Engineer: The target is a eukaryotic 14-3-3 domain-containing protein.

Target sequence: MSVNASSETYLERVGIVDKSREAYQAAFDISTENMQPTHPIRLGLALNFSVFYYEILGSREQACELAKKAFDDAIAELDQLTEDSYKDSTLIMQLLRDNLTLWTSDNTEETEEGREN

Starting minibinder: MAELLRNMRFAQGAEHDLRVELVEESGDGRKRARVEKQIERLTEVNAITIRLAEELVAAEEAAAAQ

Folding the sequences together gives this model.
């Protein structure tokens, strides 16, 4: 049975965002069920998912909440860092904090005095 | 771990494509530069996390074959 092609094309575009959200949620859930808060995959998924909320979904508050929780959970369990992964984990944690700083100061700060380099 | 990797590949790829569309729609200025910088940062993170997930899948497959 044929369907309206323009309706299917529109729904495919709207659906890509929703399917991306579903895939991020599924991956994030697997990582939280199977990995410690400091694991680079878990941290990276939290980073990606939070940036998805901020940039694609336009949900600044939810993006900050997700990034903050992931960062705080990792901080609470820093003694679980392993020699094999600590560089990746700390890099991603720093990126989470950088984003939180940017996103919480986005509404008031365009201050840039640091052009001395 | 195969399900994790499959979902990561889909989500990260679809998000990248959506961000490229955002750059094209942002015009010029600080918003565009901000989105472009996020693409760079996410690309670096994705390379790390995808490689690690691929290694986890390979290790599971190697263990099952032992």
């Amino acid at each position: 049975m044929s369907v309206n092609a323009s309706s299917e094309t529109y729904l495919e575009r709207v659906g890509i965002v929703d399917k991306s959200r579903e895939a991020y949620q599924a991956a994030f859930d697997i990582s939280t069920e199977n990995m410690q808060p400091t694991h680079p995959i878990r941290l990276g998924l939290a980073l990606n998912f939070s940036v998805f909320y901020y940039e694609i979904l336009g949900s600044r508050e939810q993006a900050c909440e997700l990034a903050k929780k992931a960062f705080d959970d990792a901080i609470a369990e820093l003694d679980q860092l392993t020699e094999d992964s600590y560089k990746d984990s700390t890099l991603i944690m720093q990126l989470l904090r950088d984003n939180l700083t940017l996103w919480t100061s986005d509404n008031t700060e365009e201050t840039e005095e640091g052009r001395e380099n | 771990m195969a399900e994790l990797l499959r979902n990561m590949r889909f989500a990260q790829g679809a998000e990248h494509d959506l961000r490229v569309e955002l750059v094209e729609e942002s015009g010029d200025g600080r918003k565009r530069a901000r989105v472009e910088k996020q693409i760079e940062r996410l690309t670096e993170v994705n390379a790390i996390t995808i490689r690690l997930a691929e290694e986890l899948v390979a290790a599971e497959e190697a263990a099952a074959a032992q």

Analyst: Every structure and binding outcome here comes from computation, not from measurement.

Engineer: The first round mutates the binder with N7->M, N46->S and A53->W. N7 rests on target A23 and A27, N46 hydrogen-bonds to target N48, and A53 grazes target I41. What happens?

Analyst: Predicted affinity is far lower, so the starting design remains the parent. S46 keeps the hydrogen bond and W53 reaches target M35 and I41, but M7 only brushes target A23. Binder M1, E3 and M8 lose contacts, perhaps because the first helix is displaced.

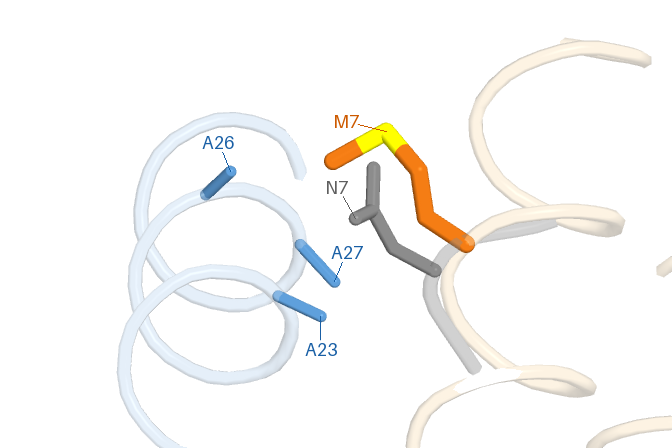
N7->M near target A23, A26 and A27, with the old side chain gray, the new one orange and target residues blue. Throughout, dashed lines are the polar contacts of just the one model drawn; a bond that most other predictions lack is treated as absent in the text.

Engineer: What about L18->R? The leucine lies against target I16 and V17.

Analyst: It is expected to help, and becomes the parent. R18 shifts to target I56, and binder V45 gains target I92. Arginine's long stem may supply packing while its charged tip stays solvated.

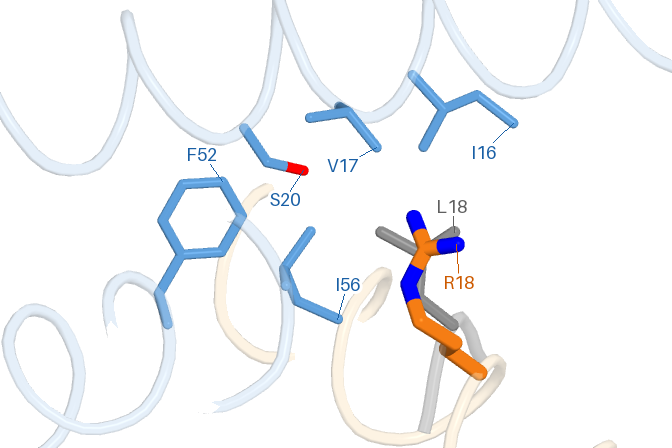
L18->R among target I16, V17 and I56.

Engineer: And E15->D with R18->L? E15 contacts target Y24 and F52, and R18 meets target I56.

Analyst: The pair is predicted to weaken binding and is dropped. D15 keeps those partners and hydrogen-bonds to target Y24, while L18 spreads over target R13, I16, V17 and I56. Undoing the previous gain could explain this without implicating aspartate.

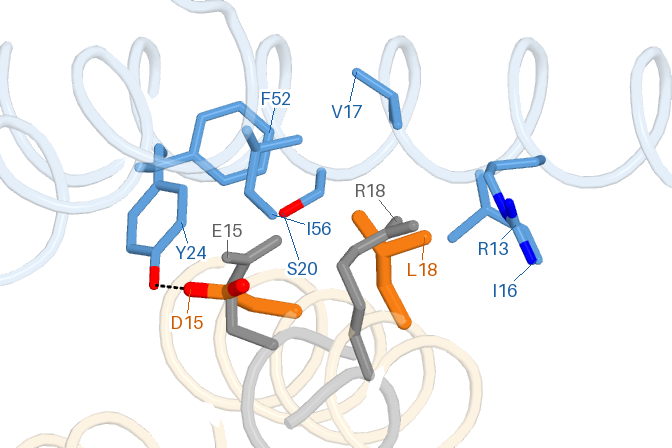
E15->D and R18->L with target I16, Y24, F52 and I56.

Engineer: Next come M1->E, Q12->S and R18->Y. M1 touches target N34, Q12 skims target Y24 and N48, and R18 leans on target I56.

Analyst: This is expected to be a much weaker binder. E1 makes only glancing contact, and S12 nothing steady. Y18 covers target I16, V17 and I56 and hydrogen-bonds to the target's R13 backbone, but binder R19 loses its salt bridge to target E55. Any of the mutations could contribute.

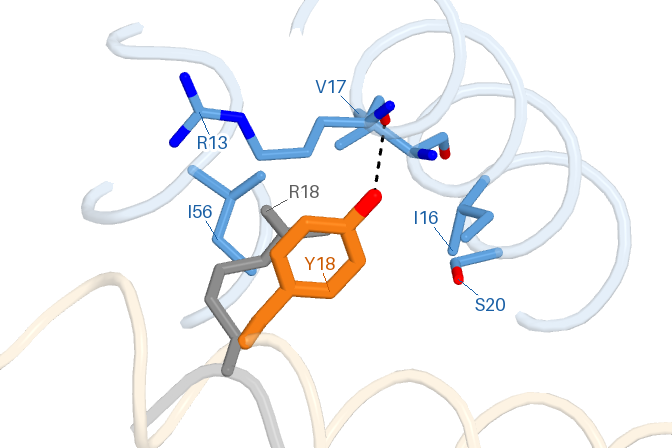
R18->Y beside target R13, I16, V17 and I56.

Engineer: How does L56->P fare? That binder leucine hardly reaches target M35 and I41.

Analyst: It is expected to hurt badly, and no reliable bound arrangement emerges. Proline lacks the backbone hydrogen-bond donor a helix needs, so it probably disrupts the second helix.

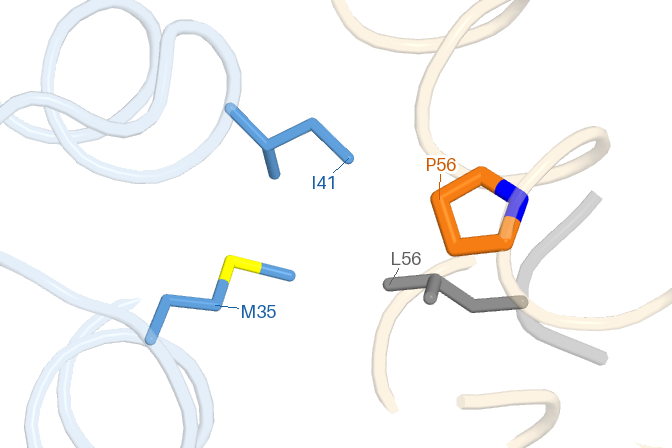
L56->P near target M35 and I41.

Engineer: What of N7->Q and L42->I? In the parent, they contact target A23 and L47, respectively.

Analyst: Predicted affinity is much lower. Q7 extends across target A23, A26 and A27, while I42 moves to target V51. Isoleucine branches close to the backbone and may fit this helix poorly, though its effect isn't isolated.

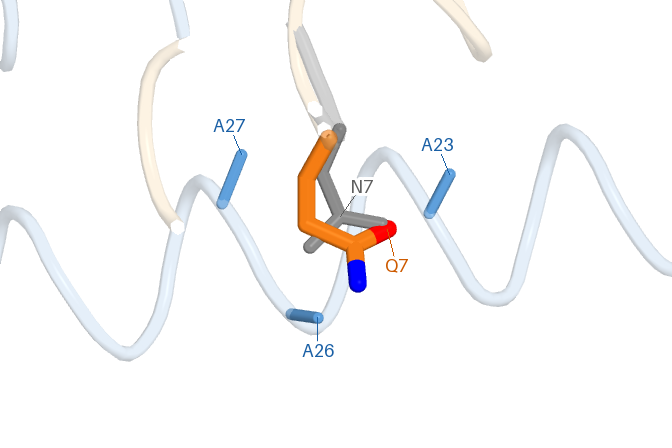
N7->Q alongside target A23, A26 and A27.

Engineer: Suppose L42->I comes with M8->L instead. L42 sits against target L47, and M8 against target I41 and L45.

Analyst: That is expected to reduce affinity sharply too. I42 again moves to target V51, and L8 merely grazes target Y24, A27 and L45. Leucine may lack the reach that methionine has into this hydrophobic patch.

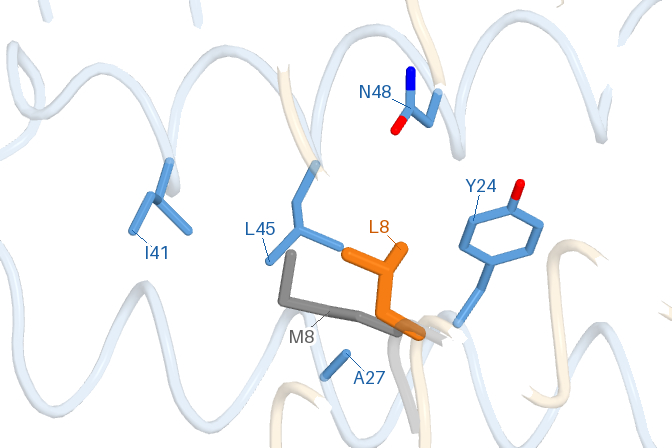
M8->L amid target Y24, A27, I41 and L45.

Engineer: Now take F10->L, A14->M and L42->I. F10 lies along target K19 and S20, A14 brushes target I16 and S20, and L42 meets target L47.

Analyst: Together they are expected to hurt. M14 settles against target I16, K19 and S20, and I42 against target N48 and V51, but L10 only skims target A23. Losing the aromatic ring may matter, as may the recurring isoleucine.

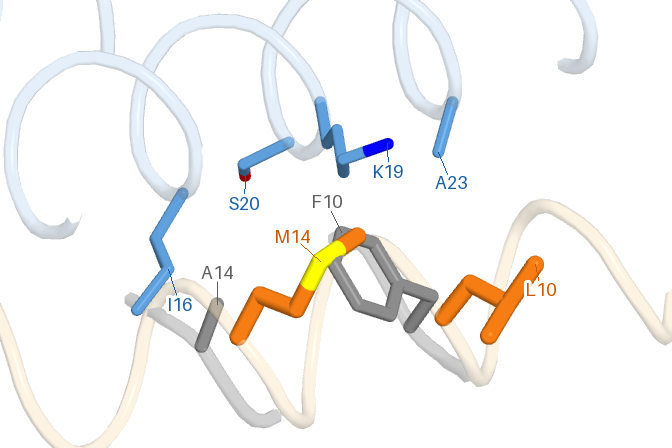
A14->M and F10->L with target I16, K19, S20 and A23.

Engineer: How about E3->Q, F10->Q and R18->W? E3 touches target I30, F10 target K19 and S20, and R18 target I56.

Analyst: Binding is predicted to weaken greatly. Q3 keeps its contact, Q10 slips to target A23, and W18 meets target F52 and I56 while hydrogen-bonding to target S20. Binder R19 loses its salt bridge and L42 its contact with target L47, suggesting a wider shift.

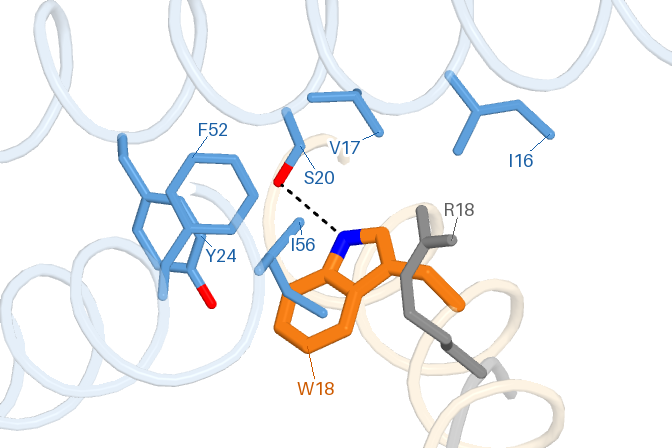
R18->W near target S20, F52 and I56.

Engineer: And R18->F with V45->S? R18 contacts target I56, while V45 nestles against target L47 and I92.

Analyst: A far weaker binder is expected. F18 covers target I16, V17, F52 and I56, but S45 makes only faint contacts. A small polar serine probably suits valine's hydrophobic site poorly.

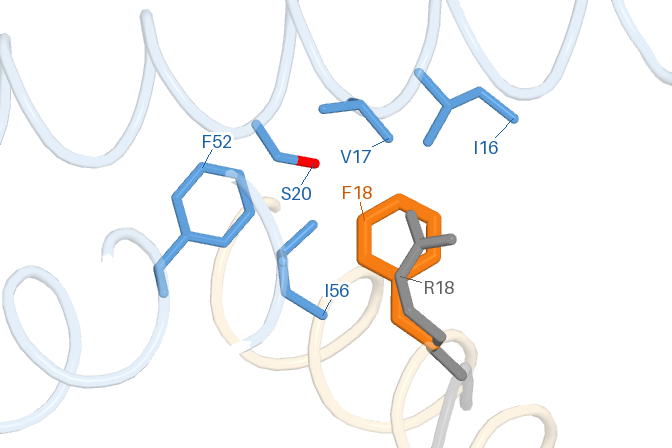
R18->F among target I16, V17, F52 and I56.

Engineer: This round has Q12->K, R18->Q and I48->V. Q12 lightly touches target Y24 and N48, R18 meets target I56, and I48 rests on target D88.

Analyst: Predicted affinity falls steeply, so the parent still carries only L18->R. K12 finds no steady partner, V48 stays on target D88, and Q18 touches target V17 and I56 and hydrogen-bonds to target S20. Binder R19's salt bridge disappears again, which may contribute.

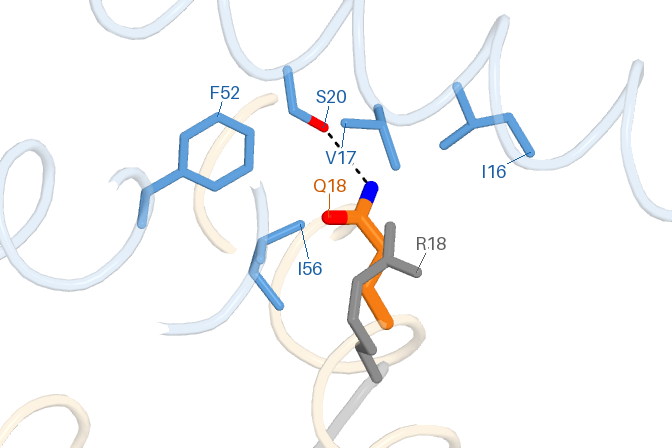
R18->Q beside target V17, S20 and I56.

Engineer: What do E40->R and E44->R do? E40 has no stable target contact, and E44 lies against target L91.

Analyst: They are expected to enhance affinity, and both join the parent. R40 remains free, R44 keeps target L91, and binder Q12 gains a hydrogen bond to target N48. Added positive charge may suit this acidic target, but the local contacts don't explain the gain.

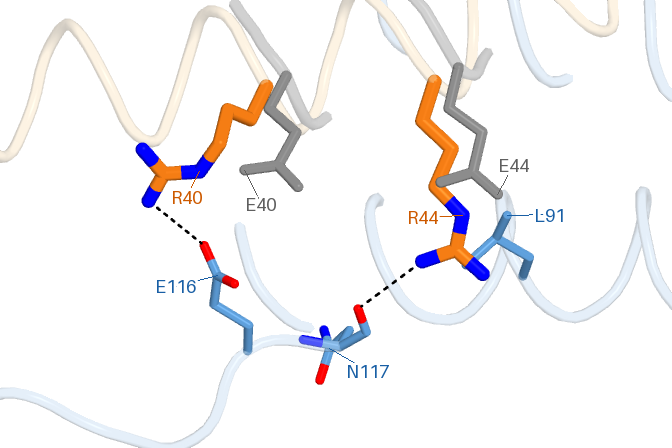
E44->R and E40->R with target L91, E116 and N117.

Engineer: Then Q38->N and T49->I? Q38 hydrogen-bonds to target E55, and T49 touches target I41.

Analyst: These are predicted to weaken binding substantially. N38 keeps its bond and I49 adds target G44 and L45, but binder Q12, R19 and R44 lose interactions. The larger isoleucine or shorter asparagine may change how the helices seat.

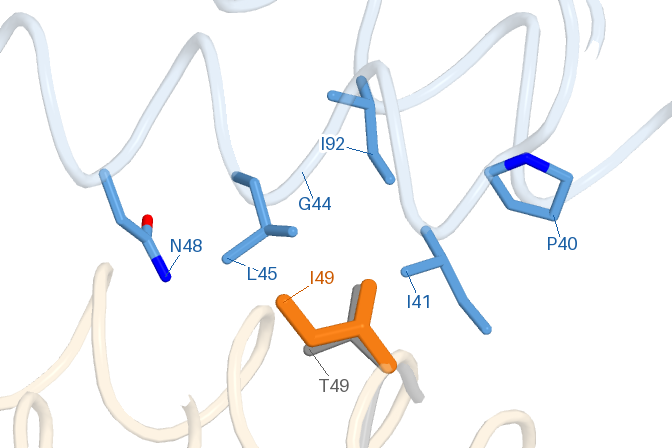
T49->I near target I41, G44 and L45.

Engineer: What about L4->R and N7->R? L4 sits on target A27 and I30, and N7 on target A23.

Analyst: Expected affinity is far lower, and the binder cannot be placed with confidence. Long, charged side chains are probably hard to accommodate against this nonpolar stretch.

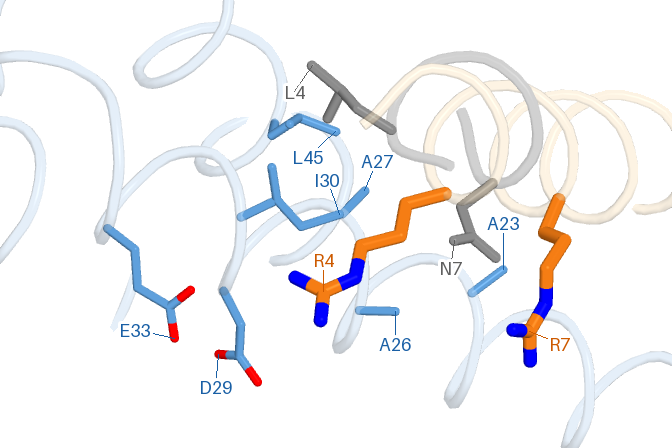
L4->R and N7->R, laid onto the parent's pose, near target A23, A27 and I30.

Engineer: Consider L4->M, A11->L and N46->L. L4 contacts target A27 and I30, A11 touches target Y24, and N46 hydrogen-bonds to target N48.

Analyst: The set is expected to reduce affinity. M4 adds target S31, M35, I41 and L45, and L11 spans target S20, A23 and Y24. However, target N48 loses its hydrogen bonds to binder positions 46 and 12, which may outweigh the extra packing.

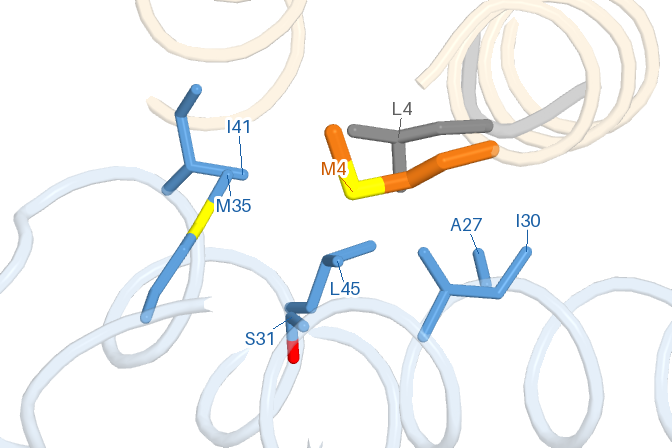
L4->M amid target A27, I30, M35 and I41.

Engineer: And N7->Y, A11->L and R40->M? N7 meets target A23, A11 meets target Y24, and R40 has no steady partner.

Analyst: This is expected to be a weaker binder, so the parent stays. Y7 stretches along target A23, A26, A27 and I30, L11 spreads as before, and M40 remains unengaged. Binder M8 loses target L45 and Q12 its hydrogen bond, so added bulk may be displacing useful contacts.

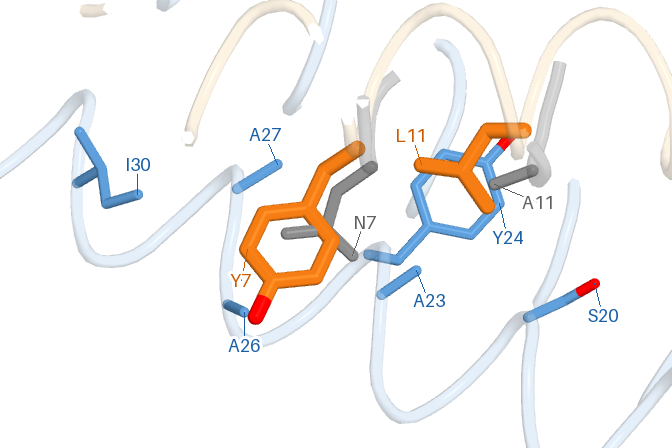
N7->Y and A11->L alongside target S20, A23, Y24 and I30.

Engineer: How do G13->P, R19->L and E36->R fare? G13 and E36 make no lasting target contact, while R19 forms a salt bridge with target E55.

Analyst: They are predicted to strengthen binding, and all carry forward. P13 and R36 stay off the target, while L19 lies against target E55 and I56. Binder E15 gains a hydrogen bond to target N48, although binder Q38 and R51 lose polar links to target E55 and D88, respectively. Leucine packing, altered charge or a proline-adjusted helix could each contribute.

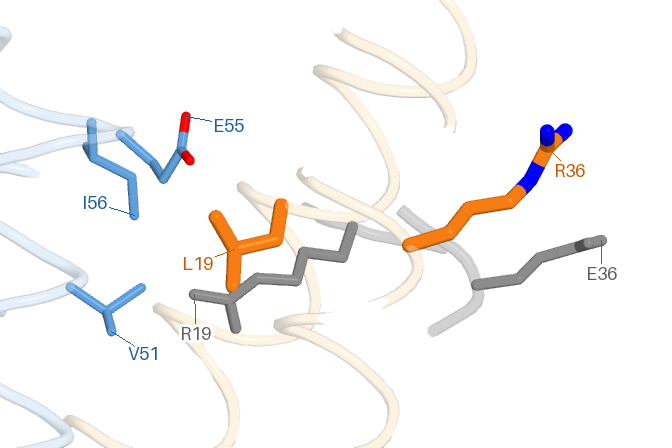
R19->L and E36->R with target V51, E55 and I56.

Engineer: What about D28->H, V45->L and T49->W? D28 is in a loop without steady target contact, V45 touches target L47 and I92, and T49 touches target I41.

Analyst: They are expected to hurt severely, leaving no trustworthy docking arrangement. Larger side chains at binder positions 45 and 49 may overcrowd the interface.

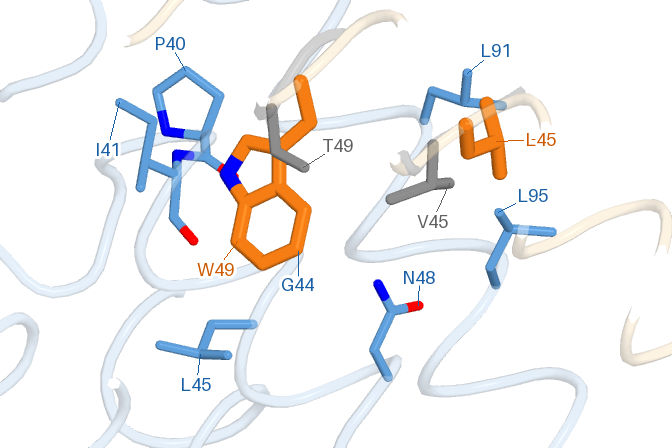
T49->W and V45->L near target I41, G44, N48 and L95.

Engineer: Which design is best overall?

Analyst: The one carrying G13->P, L18->R, R19->L, E36->R, E40->R and E44->R, whose predicted affinity is far higher than the starting design's.

Final sequence: MAELLRNMRFAQPAEHDRLVELVEESGDGRKRARVRKQIRRLTRVNAITIRLAEELVAAEEAAAAQ

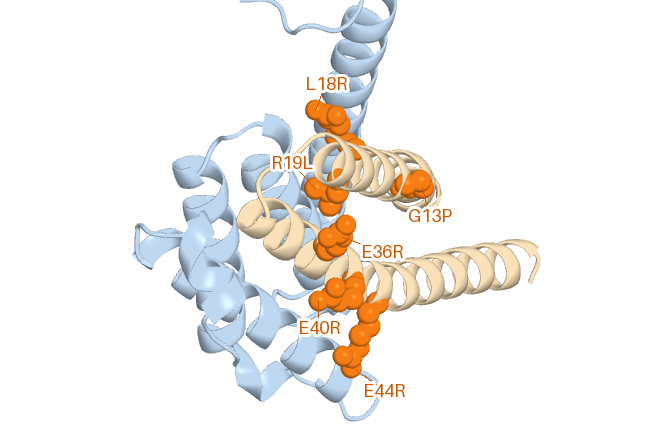
The whole final complex, with the target pale blue, the binder pale orange and side chains that differ from the start as orange spheres.

Engineer: So what does this target want from a binder?

Analyst: The predictions favor closely fitting nonpolar side chains around a polar center. On the binder's first helix, L4 covers target A27 and I30, M8 reaches target L45, F10 lies along target K19 and S20, and R18 and L19 meet target I56. On the second, L42 and V45 cover target L47, while T49 and L52 meet target I41. Between these patches, binder Q12, E15 and N46 hydrogen-bond to target N48.

Charge pairs complete the modelled interface: binder E21 and E25 with target R13, and binder R34 and R41 with target E55 and D98. Arginines at binder positions 36, 40 and 44 are also favored, though only the gain from R18 was isolated.

The predictions disfavor proline at binder position 56. Less certainly, because the mutations came in groups, they disfavor bulk at 7, 11 and 49, arginine at 4, isoleucine at 42, and replacing M8, F10, V45 or N46. Extra packing often came with lower predicted affinity when existing contacts were lost.